Changing a nanobody one residue at a time against a bacterial amidase

The target is N-acetylmuramoyl-L-alanine amidase, possibly a single domain of it.

Target sequence: MPAGYTLDKNNVPYKKETGYYTVANVKGNNVRDGYSTNSRITGVLPNNATIKYDGAYCINGYRWITYIANNGQRCYIATGEVDKAGNRISSFGNFSAL

Starting nanobody, numbered sequentially along the chain: DVQLVESGGGSVQAGGSLRLSCAASGKTSSIAVMGWFRQAPGKEREGVAAGSTFDGSTYYADSVKGRFTVSLDNAENTVYLQMNSLKPEDTALYYCAAIDSRRRSSSPAPEFYYWGQGTQVTVSS

The predicted pose of the binder on its target:
């Protein structure tokens, strides 16, 4: 389990973390309704778009950020690949603090 | 099996406004996301804004946030891009694009399957 993560009630590695994520991928970044690449695509964050997030998951080969959209829905974005230990292998964007 | 047709392009002076429309026809019930892209001469095509047909969420590139508004009319299968406070760097060919929910994607990167032919926006100083 990666440093700073704890298991949530569903045994998923979770970290309460607030920050900004800016897409650095010319195609953009899928927004989904869950932390799996099999979850429904519910939006797209364009390249160079910034979103504020309030938590992170490490599951299914990715580090996910999560946030509540203006309509109240919980959204998830895969921000980079992780290895089995949860170390970041790649990033699809840049992180900055509040 | 989905066709997208853009309209509303034209020429305006800096500070002006334009409203782009994109009408979808065909098997439109499967559209999950409608988005706007643009391509300026000598530059790569870039995403500008997107709207979800699932939950109505909207997303913007930072360069247009606060100036552009995307909206969806699901009853008319139409997406709009309201472009305010236009700048010369907004000059580009603007494309409407859509994600089909029936086409699976295992990638974090989006795959827009349907594209319009584009509408020109020119902003003079």
């Amino acid at each position: 389990m990666p440093a700073g993560y704890t298991l949530d009630k569903n045994n998923v590695p979770y970290k309460k973390e607030t920050g900004y994520y800016t897409v650095a991928n010319v195609k953009g970044n899928n927004v989904r309704d869950g932390y799996s690449t099999n979850s429904r695509i519910t939006g797209v964050l364009p390249n160079n778009a910034t979103i504020k997030y309030d938590g992170a998951y490490c599951i299914n080969g990715y580090r996910w950020i999560t946030y509540i959209a203006n309509n109240g829905q919980r959204c998830y974005i895969a921000t980079g690949e992780v290895d089995k230990a949860g170390n970041r292998i790649s990033s699809f964007g840049n992180f900055s603090a509040l | 099996d989905v066709q997208l047709v853009e309209s509303g392009g034209g020429s305006v002076q800096a500070g002006g406004s334009l409203r782009l429309s994109c009408a979808a026809s065909g098997k439109t019930s499967s559209i999950a996301v409608m988005g706007w892209f643009r391509q300026a001469p000598g530059k790569e095509r870039e995403g500008v804004a997107a709207g979800s047909t699932f939950d109505g969420s909207t997303y913007y590139a930072d360069s247009v946030k606060g100036r552009f508004t995307v909206s969806l009319d699901n009853a008319e299968n139409t997406v709009y891009l309201q472009m305010n406070s236009l700048k010369p760097e907004d000059t580009a060919l603007y494309y409407c694009a859509a994600i089909d929910s029936r086409r699976r994607s295992s990638s974090p990167a989006p795959e827009f399957y349907y594209w319009g032919q584009g509408t020109q926006v020119t902003v003079s100083s």

All structures and binding outcomes here are computed, and none has been checked by experiment.

Q: Ser57, in the nanobody's CDR2 loop, only grazes the target's Ala69. What does Ser57Gly do?

A: Predicted binding is essentially unchanged. Glycine makes no lasting contact, so the serine probably contributes little. The starting sequence remains the working design.

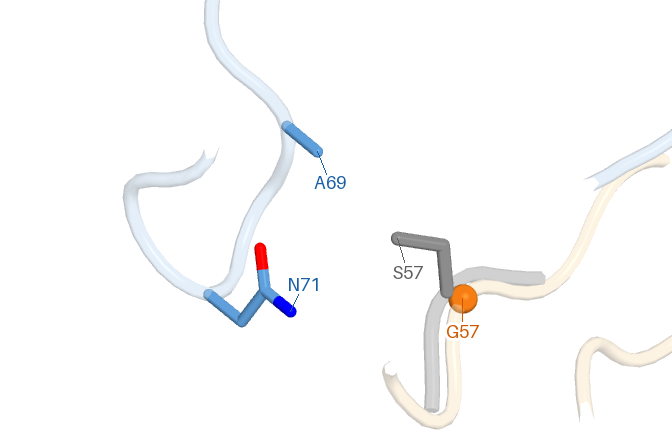
Ser57Gly near target Ala69 and Asn71, with the old side chain gray, the new one orange and target residues blue. Only one of the repeated predictions is pictured each time, with dashes for its possible hydrogen bonds; some don't hold up in repeat predictions, and the text doesn't count them.

Q: What about Ser57His, a larger side chain beside target Ala69?

A: This reduces predicted binding, and serine stays. Histidine rests against Ala69, but the nanobody loses hydrogen bonds from Asp55 to target Asn71 and from Tyr59 to target Tyr67, plus Ala109's contact with target Lys27. The ring may nudge its neighbors out of place.

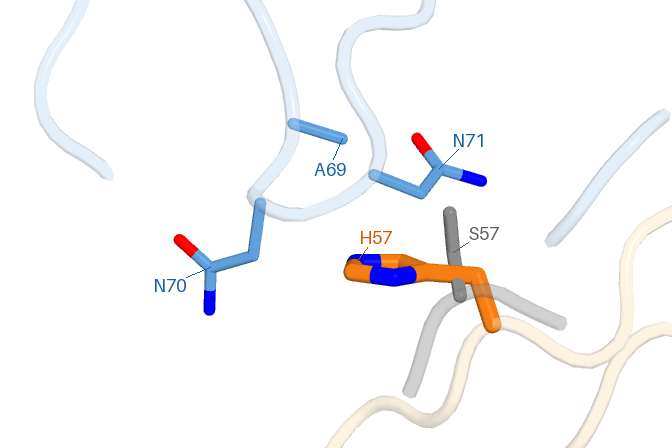
Ser57His with target Ala69, Asn70 and Asn71.

Q: Phe112, in CDR3, leans on target Val44. How does Phe112Tyr fare?

A: Predicted binding is sharply reduced, so the substitution is dropped. No reliable binding arrangement emerges, leaving no contacts to explain why one added hydroxyl costs so much.

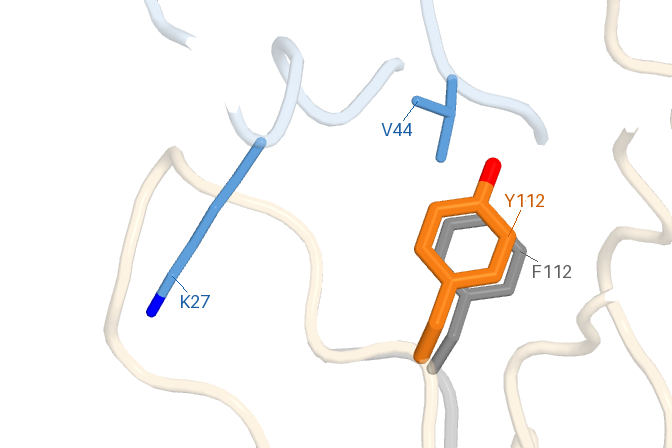
Phe112Tyr with target Lys27 and Val44.

Q: CDR3's Pro108 nestles against target Tyr62, Ala78 and Phe92, while its backbone hydrogen-bonds to Asn30. What happens with Pro108Ser?

A: There is a large reduction in predicted binding, and the complex becomes uncertain. Proline, which stays, probably supplies both a nonpolar surface for the aromatic rings and a stiff backbone. Serine offers neither.

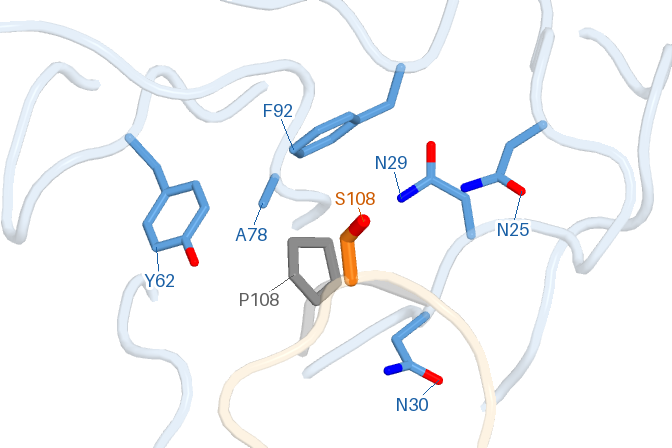
Pro108Ser with target Asn30, Tyr62, Ala78 and Phe92.

Q: Back at Phe112 and its contact with target Val44, what does Phe112Trp bring?

A: Predicted binding hardly moves, and phenylalanine is retained. Tryptophan keeps the Val44 contact and hydrogen-bonds to the target's Lys27 backbone. Gains elsewhere come with losses, including Tyr59's bond to target Tyr67, and may cancel out. Size alone evidently cannot explain the tyrosine result.

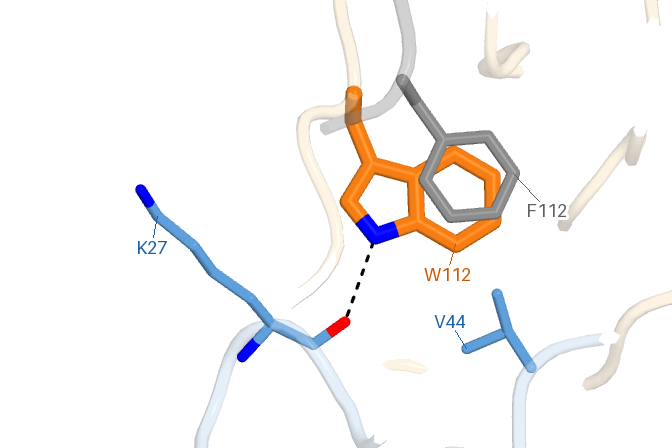
Phe112Trp with target Lys27 and Val44.

Q: Ala50, in CDR2, just brushes target Val44. What follows from Ala50Glu?

A: Predicted binding is reduced, so alanine stays. Glutamate reaches target Val44 and Pro46, but the nanobody shifts, trading away contacts with target Val31, Arg40 and Asn71 for others. A longer, charged side chain probably suits this nonpolar spot poorly.

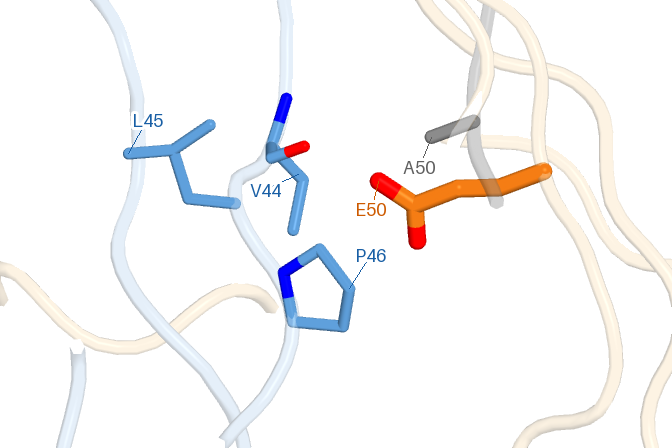
Ala50Glu with target Val44, Leu45 and Pro46.

Q: CDR2's Phe54 lies against target Arg40 and Thr42. What is the effect of Phe54His?

A: Predicted binding improves, and His54 joins the working design. Histidine keeps both contacts and adds a hydrogen bond to Arg40. A ring with polar atoms seems a better match for these polar neighbors.

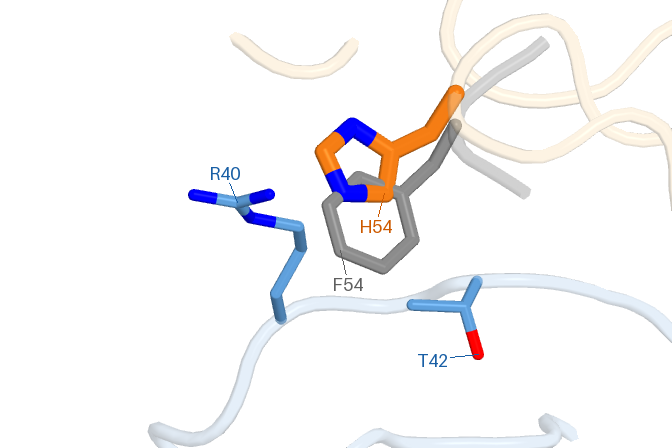
Phe54His with target Arg40 and Thr42.

Q: Pro110, in CDR3, fits against the target's stretch from Lys27 to Asn30, and against Val44. How does Pro110Asp do?

A: It greatly reduces predicted binding and is discarded. The model finds no convincing placement for the nanobody. Losing the proline ring likely removes both a close fit and a constraint on the loop.

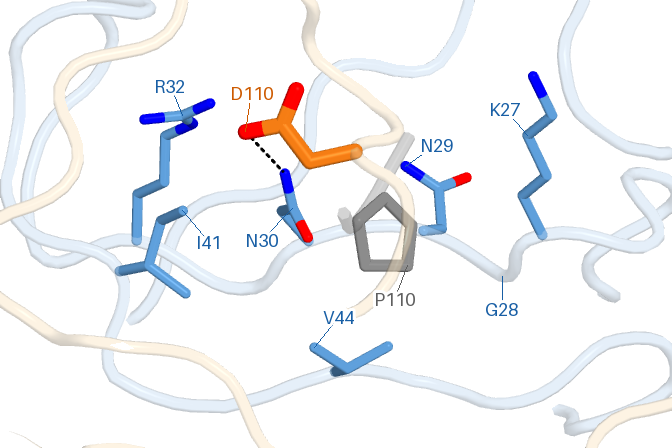
Pro110Asp with target Lys27, Gly28, Asn29, Asn30 and Val44.

Q: And Pro110His, which offers those same target residues a different ring?

A: Predicted binding again falls steeply, with no trustworthy complex. Histidine's flat ring does not tie back into the backbone, so it probably cannot mimic proline, which stays.

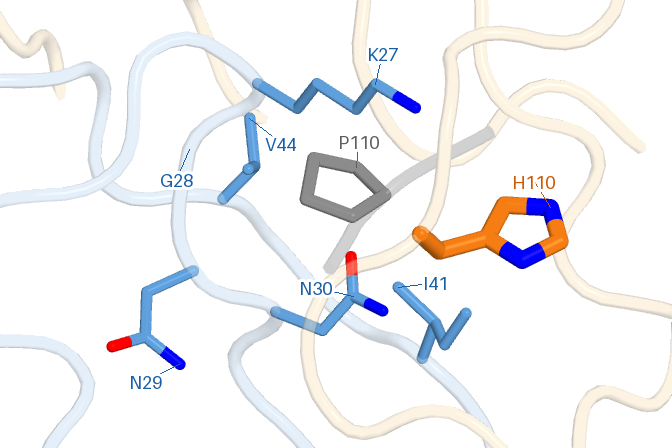
Pro110His with target Lys27, Gly28, Asn29, Asn30 and Val44.

Q: CDR2's Tyr59 sits among target Val31, Val44 and Leu45 and hydrogen-bonds to Tyr67. What does Tyr59Trp do?

A: Predicted binding is heavily reduced, and tyrosine is kept. The nanobody has no well-defined position, perhaps because the double ring is too broad for this hydrophobic site.

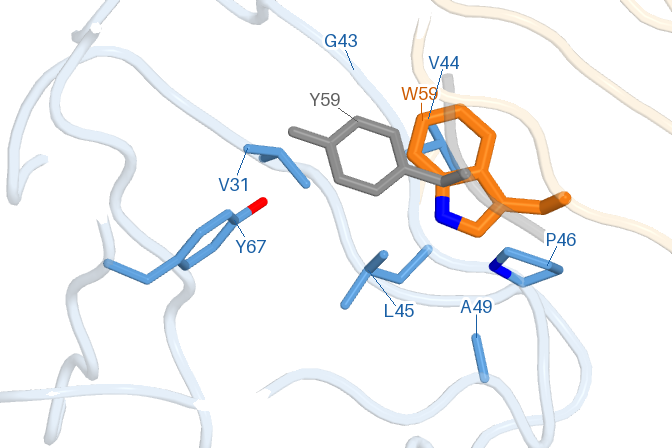
Tyr59Trp with target Val31, Val44, Leu45 and Tyr67.

Q: Pro110Val puts a small hydrophobic side chain where proline meets target Lys27 to Asn30 and Val44. What is the result?

A: Predicted binding is much reduced, without a dependable structure, and proline remains. Similar size and greasiness seem insufficient, which points toward proline's particular shape.

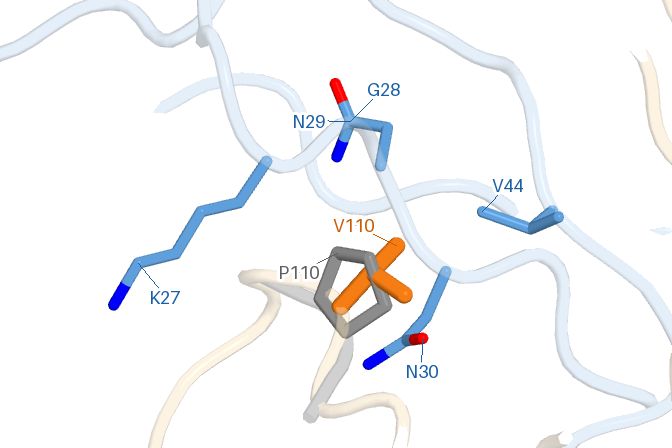
Pro110Val with target Lys27, Gly28, Asn29, Asn30 and Val44.

Q: Ser106, in CDR3, makes only glancing contact with target Thr37 and Tyr62. What comes of Ser106Asp?

A: Predicted binding stays about level, and so the working design is untouched. Aspartate skims the same residues, and its charge apparently finds no partner.

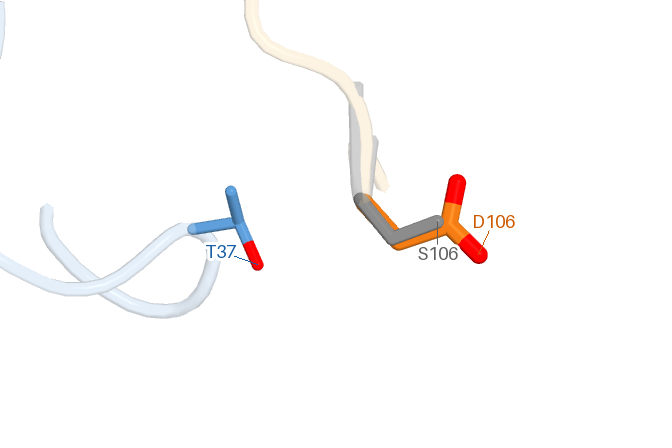
Ser106Asp with target Thr37.

Q: What about Ser106Pro, at that same light contact with target Thr37 and Tyr62?

A: Predicted binding is improved, and Pro106 is carried forward. Its backbone now hydrogen-bonds to Thr37. Proline restricts backbone rotation, so it may hold the loop in a shape that presents this bond.

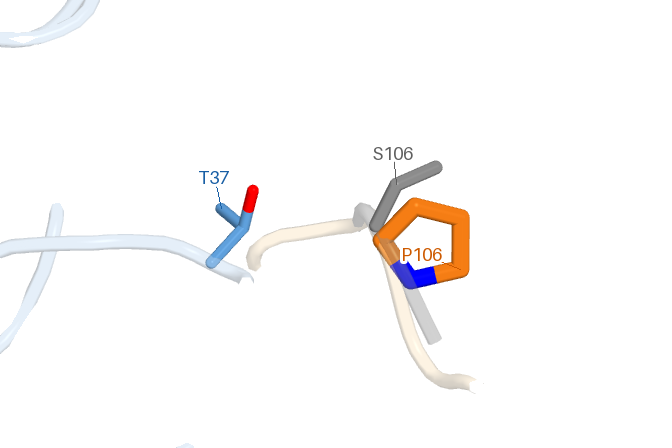
Ser106Pro with target Thr37.

Q: CDR3's Ala109 touches target Lys27, and its backbone hydrogen-bonds to Asn30. How does Ala109His fare?

A: This improves predicted binding, and His109 enters the working design. It keeps both interactions, reaches target Asn25 and Phe92, and hydrogen-bonds to the Gly28 backbone. These gains seem to outweigh the nanobody's Pro108 losing its contact with target Ala78 and one of its bonds to Asn30.

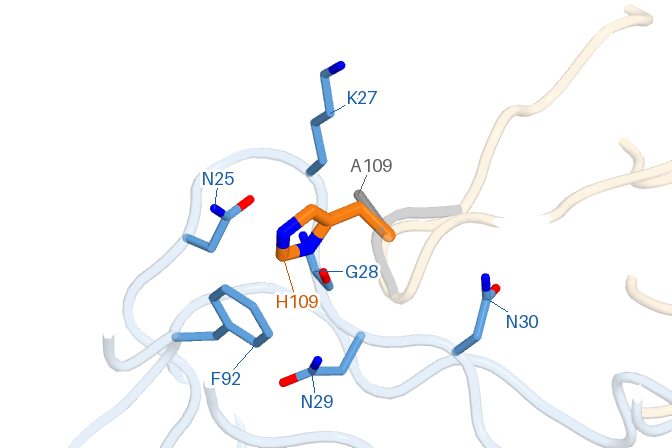
Ala109His with target Asn25, Lys27, Gly28, Asn30 and Phe92.

Q: Pro110Gly removes the ring that meets target Lys27 to Asn30 and Val44. What happens?

A: A large reduction in predicted binding follows, so proline stays. Glycine forms backbone hydrogen bonds with target Lys27 and Gly28, but the ring's packing is gone, and the nanobody's Val33 loses touch with target Val44. The new bonds apparently cannot replace proline's fit and stiffness.

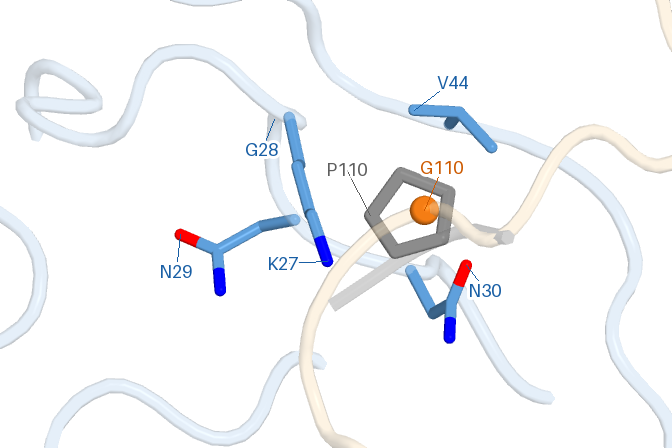
Pro110Gly with target Lys27, Gly28, Asn29, Asn30 and Val44.

Q: His109 contacts target Asn25, Lys27 and Phe92 and hydrogen-bonds with Gly28 and Asn30. What does His109Arg change?

A: Predicted binding is reduced, and histidine is retained. Arginine keeps most of these interactions, and Pro108 regains target Ala78, but the Gly28 bond disappears. Alanine lacked it too, suggesting that this bond matters. A positive charge beside target Lys27 may also hurt.

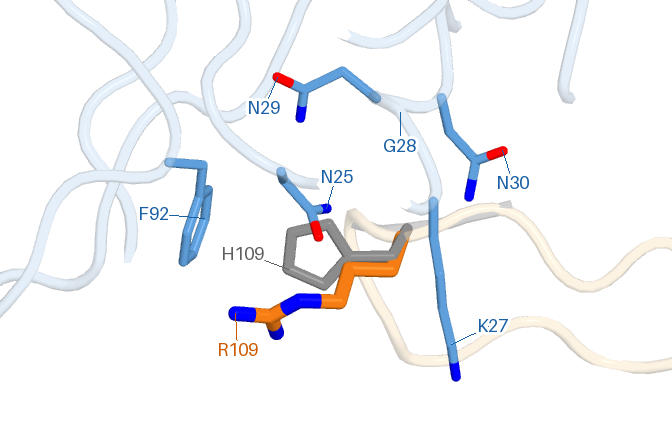
His109Arg with target Asn25, Lys27, Gly28, Asn30 and Phe92.

Q: Tyr59 now touches target Val31, Val44, Leu45, Ile51 and Tyr67, still hydrogen-bonding to the last. How does Tyr59Val do?

A: Predicted binding drops a long way, and the substitution is set aside. Valine touches only target Pro46, while the nanobody's Asp55 loses its bond to target Asn71 and Asp62 loses packing against target Asn48 and Ala49. Valine is probably too short to fill the site.

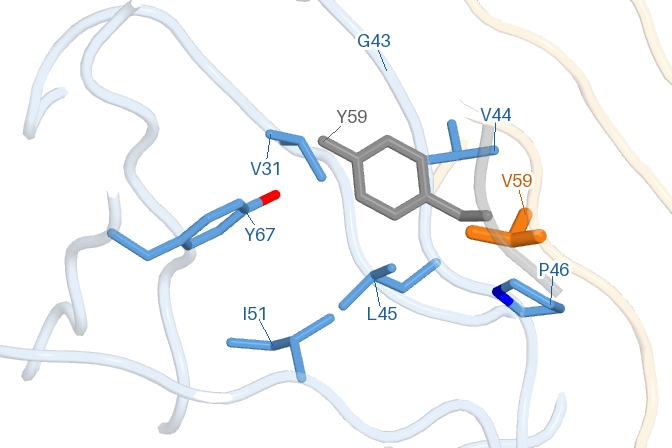
Tyr59Val with target Val31, Val44, Leu45, Pro46, Ile51 and Tyr67.

Q: Tyr59Phe keeps the ring in that hydrophobic site but removes the hydroxyl that bonds to target Tyr67. What is the effect?

A: Predicted binding is about unchanged, and tyrosine stays. Phenylalanine lies against target Val31, Gly43, Val44 and Leu45, though Asp55's bond to target Asn71 is lost. Taken with tryptophan and valine, this suggests that ring size matters more than the hydroxyl.

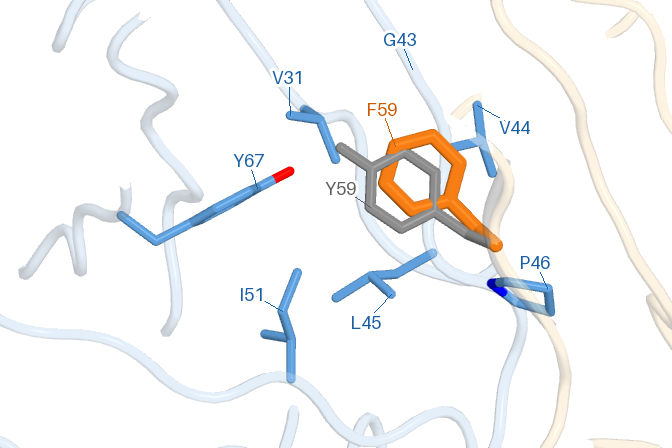
Tyr59Phe with target Val31, Gly43, Val44, Leu45 and Tyr67.

The best design carries Phe54His, Ser106Pro and Ala109His. Its predicted binding is greatly improved over the start, and its interface is modelled with confidence.

Final nanobody: DVQLVESGGGSVQAGGSLRLSCAASGKTSSIAVMGWFRQAPGKEREGVAAGSTHDGSTYYADSVKGRFTVSLDNAENTVYLQMNSLKPEDTALYYCAAIDSRRRSPSPHPEFYYWGQGTQVTVSS

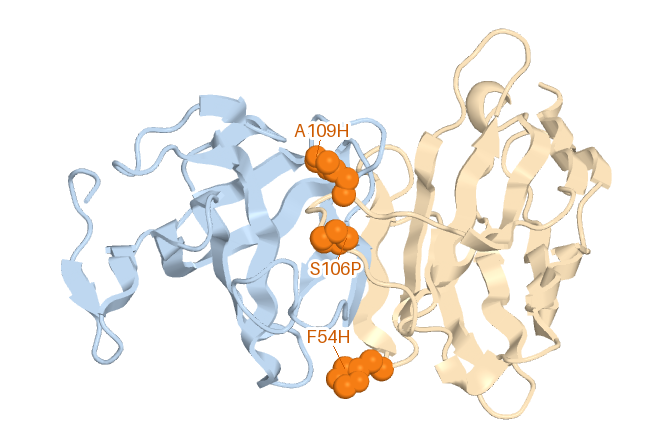
The final complex, with the target pale blue, the nanobody pale orange and the side chains that differ from the start as orange spheres.

What does this target want from a binder? The predictions favor a proline-rich CDR3 whose backbone, from 105 to 109, hydrogen-bonds to target Asn30, Arg32 and Thr37. Proline helps at 106, serves far better than serine at 108, and beats every alternative tried at 110. Histidine at 109 adds reach and a bond to the target's Gly28 backbone. Position 112 takes phenylalanine or tryptophan against target Val44.

In CDR2, they favor tyrosine or phenylalanine at 59, against target Val31, Val44 and Leu45, and histidine at 54 beside target Arg40. The nanobody's Val33, Ser52, Asp55 and framework Asp62 also contact the target, but no step tests them.

The predictions argue against replacing Pro108 or Pro110, a much larger or smaller side chain at 59, tyrosine at 112, arginine at 109, and bulk such as glutamate at 50 or histidine at 57. A new contact can cost others, so each substitution is best judged across the whole interface.